# Nanobody edits at the interface with an ArnR1-like protein

The target was an ArnR1-like winged helix-turn-helix domain-containing protein from Nitrososphaerota.

Target sequence: MTPQTKDMQVLGIMHQGANTFDKIQRNLKIDSKELDSILQQLEKRDLIKVIQKQGMFGPKIEIYSTDKGFKEYYS

Starting nanobody, numbered sequentially along the chain: EVQLVESGGGLVQPGGSLTLSCAASGFTFGTYYNAWYRQAPGKKRELVAFITSAGGTDYMDSVKGRFTISRDNAKNSVYLQMNSLRAEDTAVYYCAAIALATQSFSWGQGTLVTVSS

Predicted starting complex, target first:
Amino acid sequence: MTPQTKDMQVLGIMHQGANTFDKIQRNLKIDSKELDSILQQLEKRDLIKVIQKQGMFGPKIEIYSTDKGFKEYYS
Amino acid sequence: EVQLVESGGGLVQPGGSLTLSCAASGFTFGTYYNAWYRQAPGKKRELVAFITSAGGTDYMDSVKGRFTISRDNAKNSVYLQMNSLRAEDTAVYYCAAIALATQSFSWGQGTLVTVSS
């Protein structure tokens, strides 16, 4: 059964491989302000983790679901 | 346009401490994450410490337990507490702000930290 709340929709698309703000936004048709708010709340709930990585073209930000995020999404 | 000004650099003996500060102004709308990077002569700029808007932190391995990143949202400021300094910590330290929605990085001009006897 597919989750209906927007925070669970964000986690769901992340579990399918969307690991940047841009990829999440494109998949959900959600504006930047709303997505930013959801991501802040998910991080405060320890459901996602934000990671800075050194990419081929400079530093980049990636966003991943935590173990708690997986458990909450599939509960 | 986001502007970042670092301060607090200087000359310090090995084993000593410094606190770096970074004042931010000119905000765009949205969430900013913050980081400290450093660059020694002839080396690539490297991440030292990272802090999210929710307060989550991460550090490079060589500074874990010695450096602490923090932010004060009321003062629009980011700090790096540097303890147990070593000669290899000598570098220009740069404050960064990362606009989450655009993945854009804004950089300060840097502050020099020299660790030397």
């Amino acid at each position: 059964m597919t989750p209906q709340t927007k925070d669970m929709q964000v986690l769901g698309i992340m579990h399918q491989g969307a690991n940047t703000f841009d990829k999440i936004q494109r998949n959900l048709k959600i504006d930047s302000k709303e997505l930013d708010s959801i991501l802040q709340q998910l991080e405060k709930r320890d459901l996602i983790k934000v990671i800075q990585k050194q990419g081929m073209f400079g530093p980049k930000i990636e966003i991943y679901s935590t173990d708690k995020g997986f458990k909450e999404y599939y509960s | 346009e986001v502007q970042l000004v670092e301060s607090g650099g200087g000359l310090v003996q090995p084993g000593g401490s410094l606190t770096l500060s970074c004042a931010a102004s000119g905000f765009t709308f949205g969430t900013y994450y913050n980081a400290w990077y450093r660059q020694a002569p002839g080396k690539k700029r490297e991440l030292v410490a990272f802090i999210t808007s929710a307060g989550g932190t991460d550090y490079m391995d060589s500074v874990k337990g010695r450096f602490t990143i923090s932010r004060d949202n009321a003062k629009n400021s980011v700090y790096l507490q540097m303890n147990s300094l070593r000669a290899e910590d000598t570098a220009v330290y740069y404050c960064a702000a990362i606009a989450l929605a655009t993945q854009s990085f804004s950089w300060g001009q840097g502050t020099l930290v020299t660790v030397s006897s």

All structures, and all judgments of whether binding rose, fell or held steady, came from computation rather than measurement.

## The CDR3 loop

The first mutant, T102G with Q103N, was predicted to stabilize the complex and became the parent. Binder Thr102 had no steady contact, whereas the Gly102 backbone hydrogen-bonded to target Asp22. Asn103 kept the glutamine's hydrogen bond to the target Ile61 backbone and added packing against Lys60 and Ile61. A flexible glycine and a shorter amide may have let the loop settle closer, but their contributions were not separated.

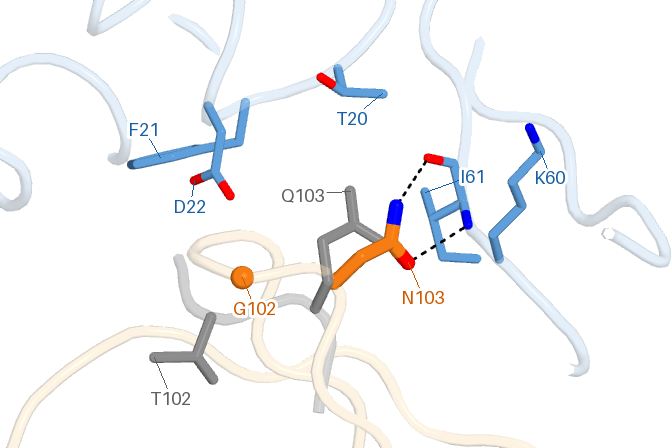
Q103N and T102G, with old side chains in gray, new ones in orange and target residues, including Asp22, Lys60 and Ile61, in blue. Here and below, any dashes link polar atoms that lie close in one sampled model; the text goes by what most predictions agree on, which may be fewer bonds.

With A101K, computed binding went up, and the edit was carried forward. Lys101 lay against target Phe21, as alanine had, and also hydrogen-bonded to Gln25. Lysine plausibly suited this site because its hydrocarbon stem can cover a ring while its amine reaches a polar partner.

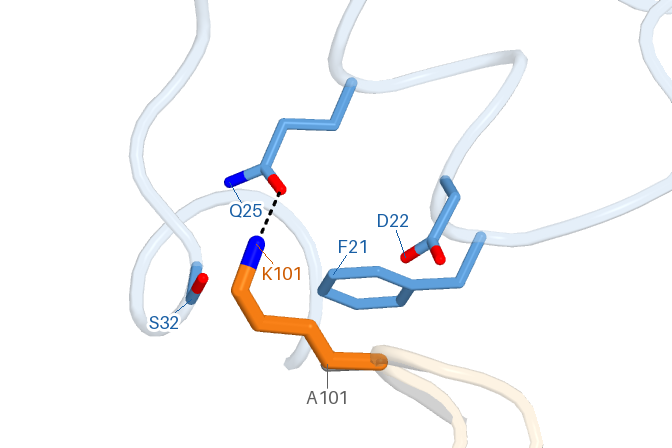
A101K beside target Phe21, Asp22, Gln25 and Ser32.

F105Y left predicted binding essentially unchanged and was not kept. Binder Phe105 touched target Pro59, Lys60 and Ile61, and tyrosine retained the contacts with Pro59 and Lys60. Either ring apparently served, with the hydroxyl adding no hydrogen bond to the target.

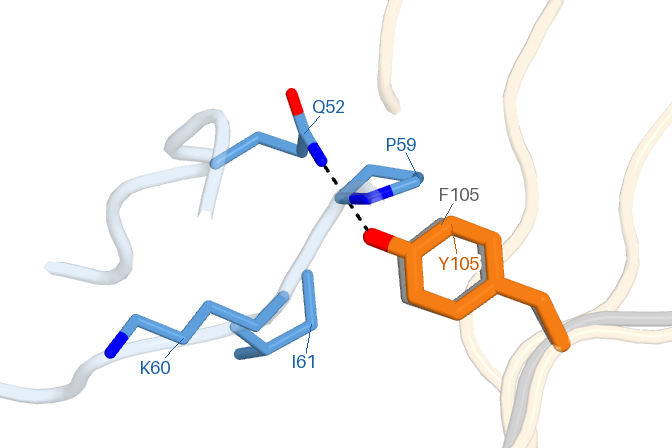
F105Y near target Pro59, Lys60 and Ile61.

## CDR1, CDR2 and CDR3 against the target's helices and strands

The predicted effect of T31S with Y33H was neutral, so the parent stood. Binder position 31 exchanged packing against target Asp36 for a hydrogen bond to Gln40, while His33 lost the tyrosine's contacts with target Val50 and Ile61. Elsewhere, binder Phe29 met target Lys33, and binder Ser53 bonded to Gln40. Gains and losses may have cancelled.

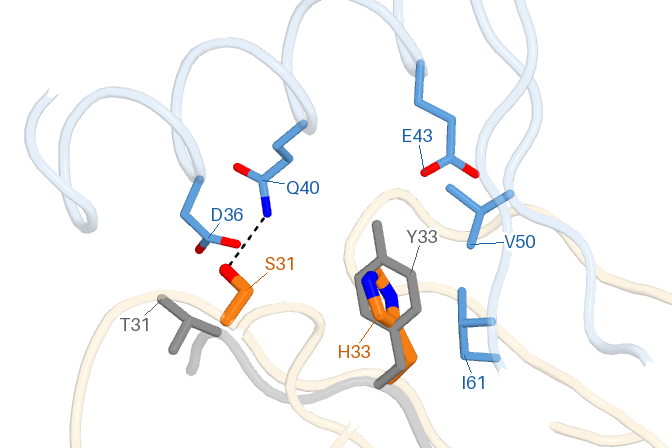
T31S and Y33H with target Asp36, Gln40, Val50 and Ile61.

Computed binding went down when F29S was paired with K101A. Binder position 29 had no stable contact before or after, whereas Ala101 stayed against target Phe21 but lost the bond to Gln25. Undoing the earlier lysine gain was the likely cause, although a cost from F29S could not be excluded.

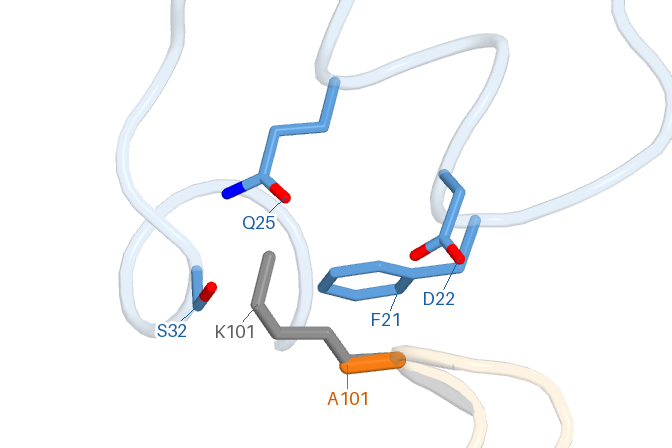
K101A beside target Phe21 and Gln25.

T52L was predicted to destabilize the complex severely. Binder Thr52 rested against target Glu43 and Val50 and hydrogen-bonded to the glutamate. Leucine preserved the packing without the bond, and binder Thr31 also lost contact with target Asp36. Placing a larger, nonpolar group beside a carboxylate, in place of its hydroxyl partner, probably explained the penalty.

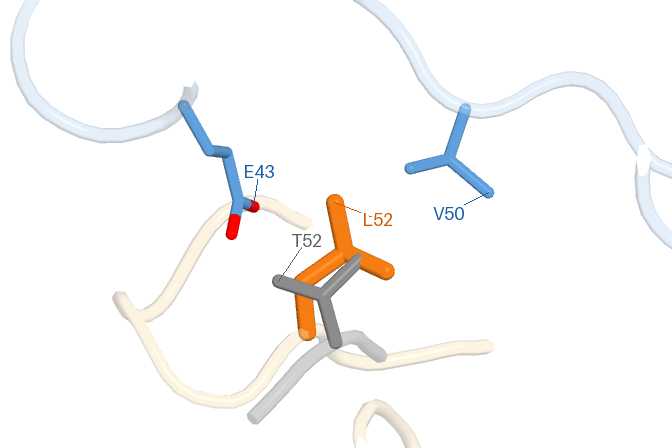
T52L facing target Glu43 and Val50.

N103F had a strongly negative predicted effect. Phenylalanine contacted target Thr20 and Ile61 but gave up the asparagine's Lys60 contact and its hydrogen bond to the Ile61 backbone. Binder Leu100 also came away from Ile61. Aromatic bulk seemed a poor substitute for an amide able to pair with the target strand.

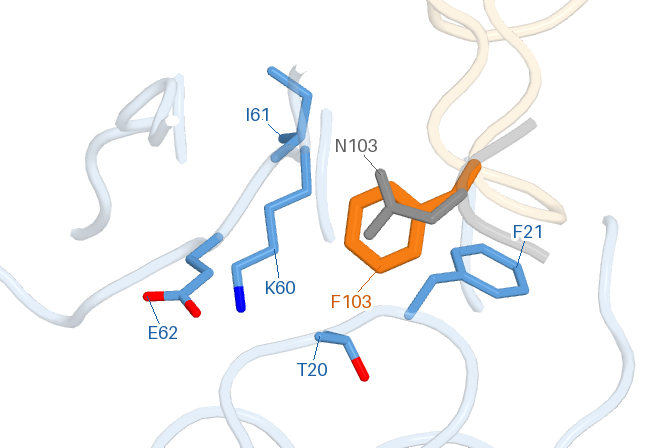
N103F among target Thr20, Lys60 and Ile61.

Combining T31S with F105Y made little difference to computed binding, and neither edit was retained. Binder Ser31 sat against target Asp36 as threonine had, and Tyr105 again touched target Pro59 and Lys60 without Ile61. Since F105Y alone had been neutral, the threonine methyl group appeared dispensable.

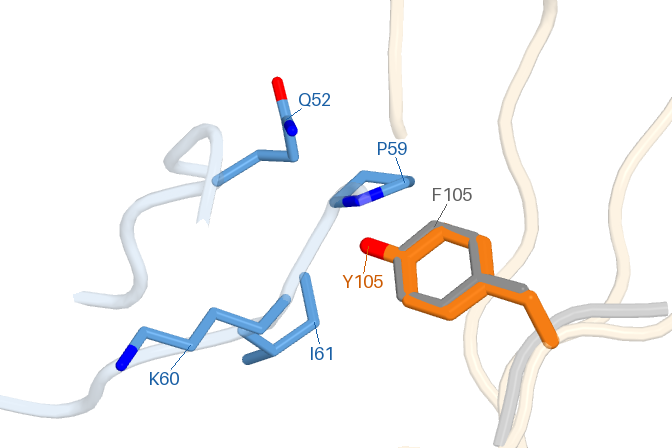
F105Y with target Gln52, Pro59, Lys60 and Ile61.

Y33H with A99R had a positive predicted effect, and this mutant became the parent. His33 only grazed target Val50, where tyrosine had packed against Val50 and Ile61, and binder position 99 made no steady contact as either residue. Binder Ser53 gained a hydrogen bond to target Gln40, while binder Asn103 gained one to the target Pro59 backbone and lost its packing against Ile61. The edited residues' own contacts did not explain the gain, which may have been indirect, and neither edit was tested alone.

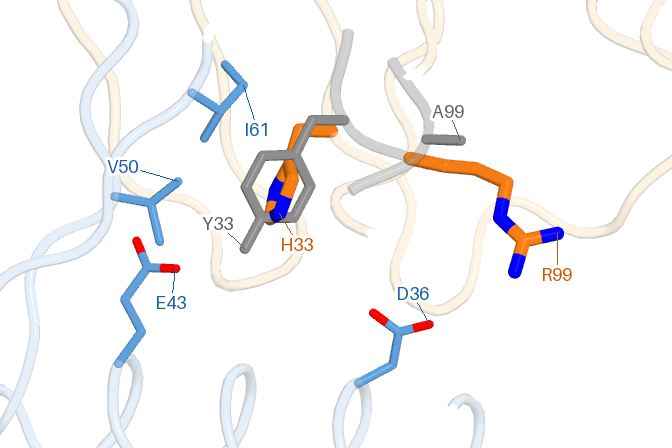
Y33H and A99R with target Asp36, Glu43, Val50 and Ile61.

K101I lowered computed binding relative to this new parent. Isoleucine still covered target Phe21 but could not bond to Gln25, supporting a role for the lysine's polar tip. Binder Phe29, Thr31 and Leu100 gained contacts, but the newly acquired Ser53 and Asn103 bonds disappeared, as did packing between binder Thr52 and target Val50.

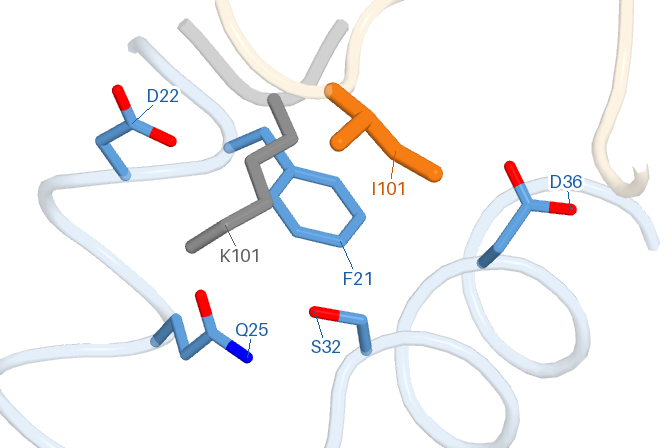
K101I near target Phe21, Gln25 and Asp36.

## Around target Val50, Gln52 and Pro59

F50S with N103W was predicted to destabilize the complex greatly. In the parent, Phe50 lay across target Val50, Gln52 and Ile61, and Asn103 bonded to the target backbone at Pro59 and Ile61. The mutant could not be placed reliably, so its contacts were unknown. Losing the ring, replacing the small amide with a bulky indole, or both could have been responsible.

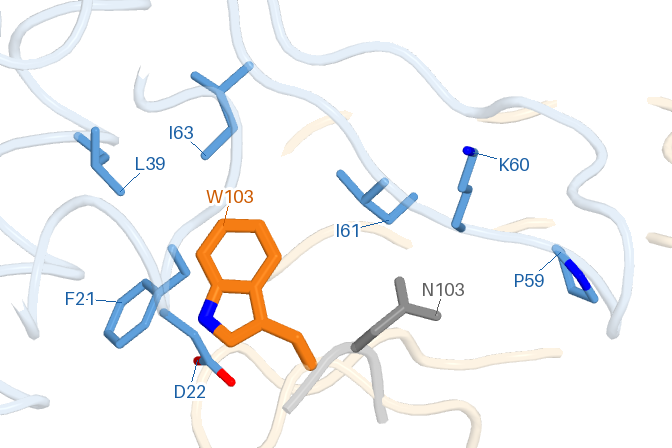
N103W, laid onto the parent's pose, near target Pro59, Lys60 and Ile61.

Computed binding held steady with F50Y, which was not adopted. Tyrosine covered the same target residues as phenylalanine, suggesting that the ring was what mattered. Binder Ala54 gained contact with target Gln40, while binder Tyr37 lost its bond to target Gln52 and binder Ile98 its contact with Ile61.

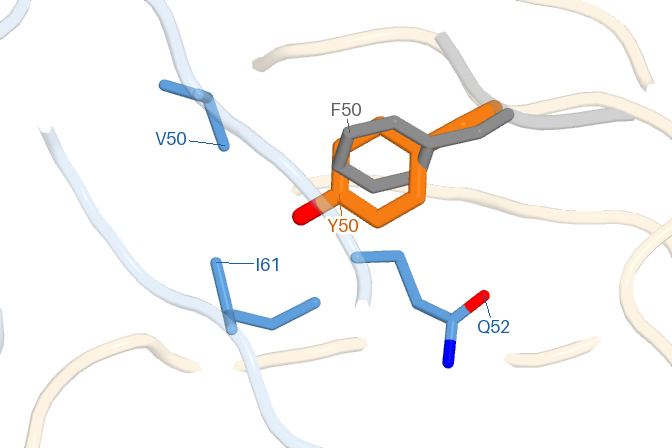
F50Y against target Val50, Gln52 and Ile61.

For H33P, the predicted effect was negative. Only a marginal contact with target Val50 was lost at the site itself. However, binder Thr31 stopped packing against target Asp36, and the bonds from binder Ser53 to Gln40 and Asn103 to Pro59 vanished, although Asn103 regained packing against Ile61. Proline, which restricts the backbone and lacks an amide hydrogen, may have disturbed the neighboring loops.

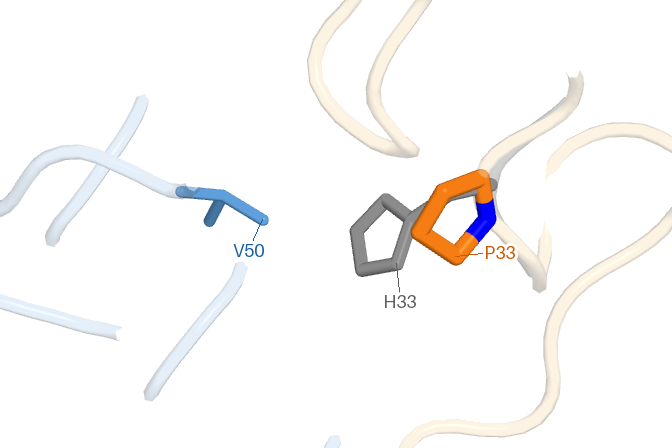
H33P beside target Val50.

F105S was predicted to destabilize the complex. The parent's phenylalanine packed against target Pro59 and Ile61, whereas serine scarcely reached Pro59. Together with the tolerance of tyrosine, this suggested a need for a broad ring face, a common partner for proline.

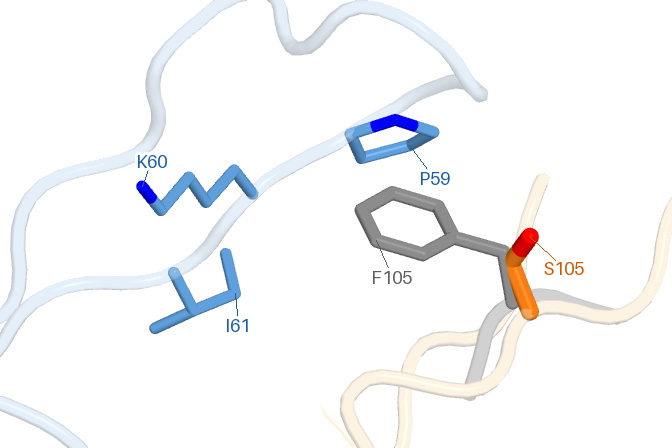
F105S near target Pro59, Lys60 and Ile61.

## The helical face from target Asp36 to Glu43

Computed binding fell with G30A and T52A together. Binder Ala30 formed a backbone hydrogen bond to target Gln40, which glycine had only brushed, but Ala52 lost the bond to target Glu43 and most of the packing against Glu43 and Val50. Binder Lys101 gained contact with target Ser32, and binder Thr31 lost its packing against Asp36. Like T52L, this pointed to a role for the threonine hydroxyl, though the edits were not separated.

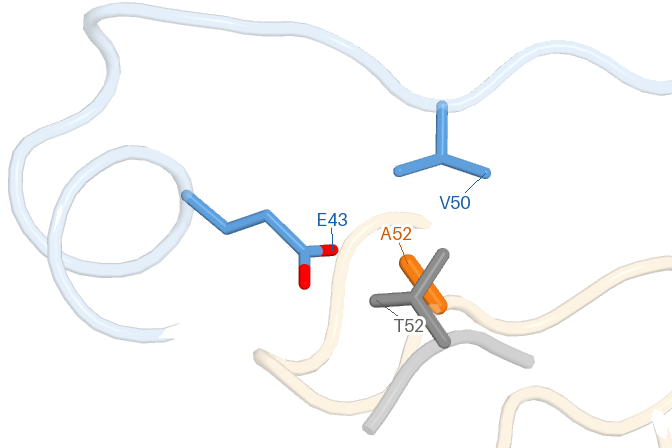
T52A facing target Glu43 and Val50.

T31Y with K101A had no appreciable predicted effect, and the parent was retained. Binder Tyr31 lost the threonine's hydrogen bond to target Asp36 but spread across Asp36, Ser37 and Gln40. Ala101 again kept contact with target Phe21 and lost the Gln25 bond. Broader packing by tyrosine may have offset the loss of lysine.

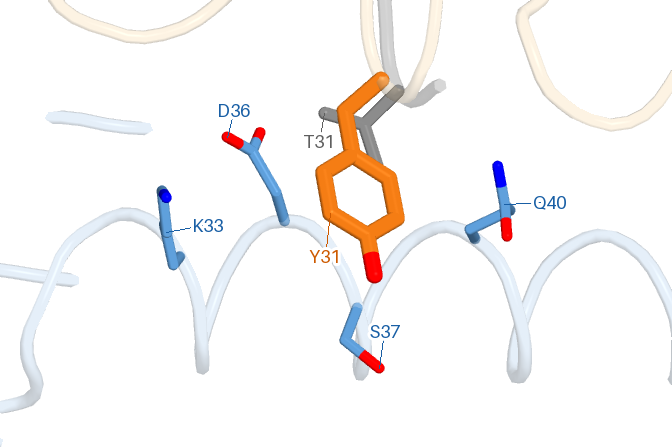
T31Y along target Lys33, Asp36, Ser37 and Gln40.

## The interface as a whole

The best design carried Y33H, A99R, A101K, T102G and Q103N. Its computed binding was far above that of the starting nanobody, and its interface was modelled with confidence.

Final sequence: EVQLVESGGGLVQPGGSLTLSCAASGFTFGTYHNAWYRQAPGKKRELVAFITSAGGTDYMDSVKGRFTISRDNAKNSVYLQMNSLRAEDTAVYYCAAIRLKGNSFSWGQGTLVTVSS

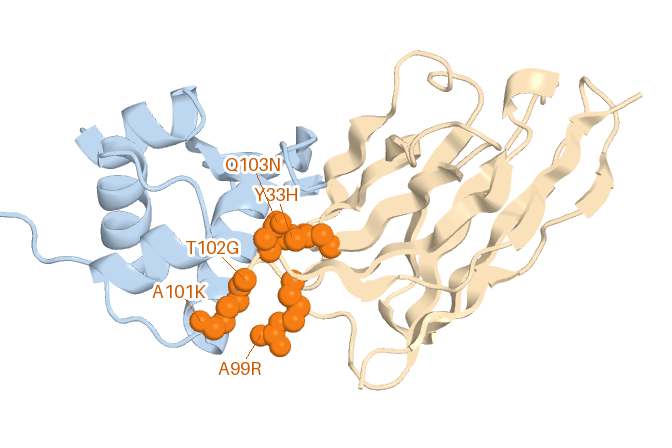
The whole final complex, with the target in pale blue, the binder in pale orange and side chains that differ from the start as orange spheres.

The predictions favored a binder that covered the target's strands with aromatic rings. Phenylalanine or tyrosine served at binder position 50, over target Val50, Gln52 and Ile61, and at position 105, over Pro59. Binder Tyr37, Leu47, Ile98, Leu100 and Trp107 added packing but were never varied.

Around this surface, they favored well-placed polar groups: binder Thr52 for target Glu43, Asn103 for the target backbone at Pro59 and Ile61, Lys101 for target Phe21 and Gln25, and the Gly102 backbone for target Asp22. Binder His33 and Arg99 were favored as a pair, for unclear reasons, while position 31 appeared tolerant. The predictions argued against nonpolar replacements at 52, large aromatics at 103, a small residue at 105, proline at 33, and removing the polar tip at 101 without compensation elsewhere.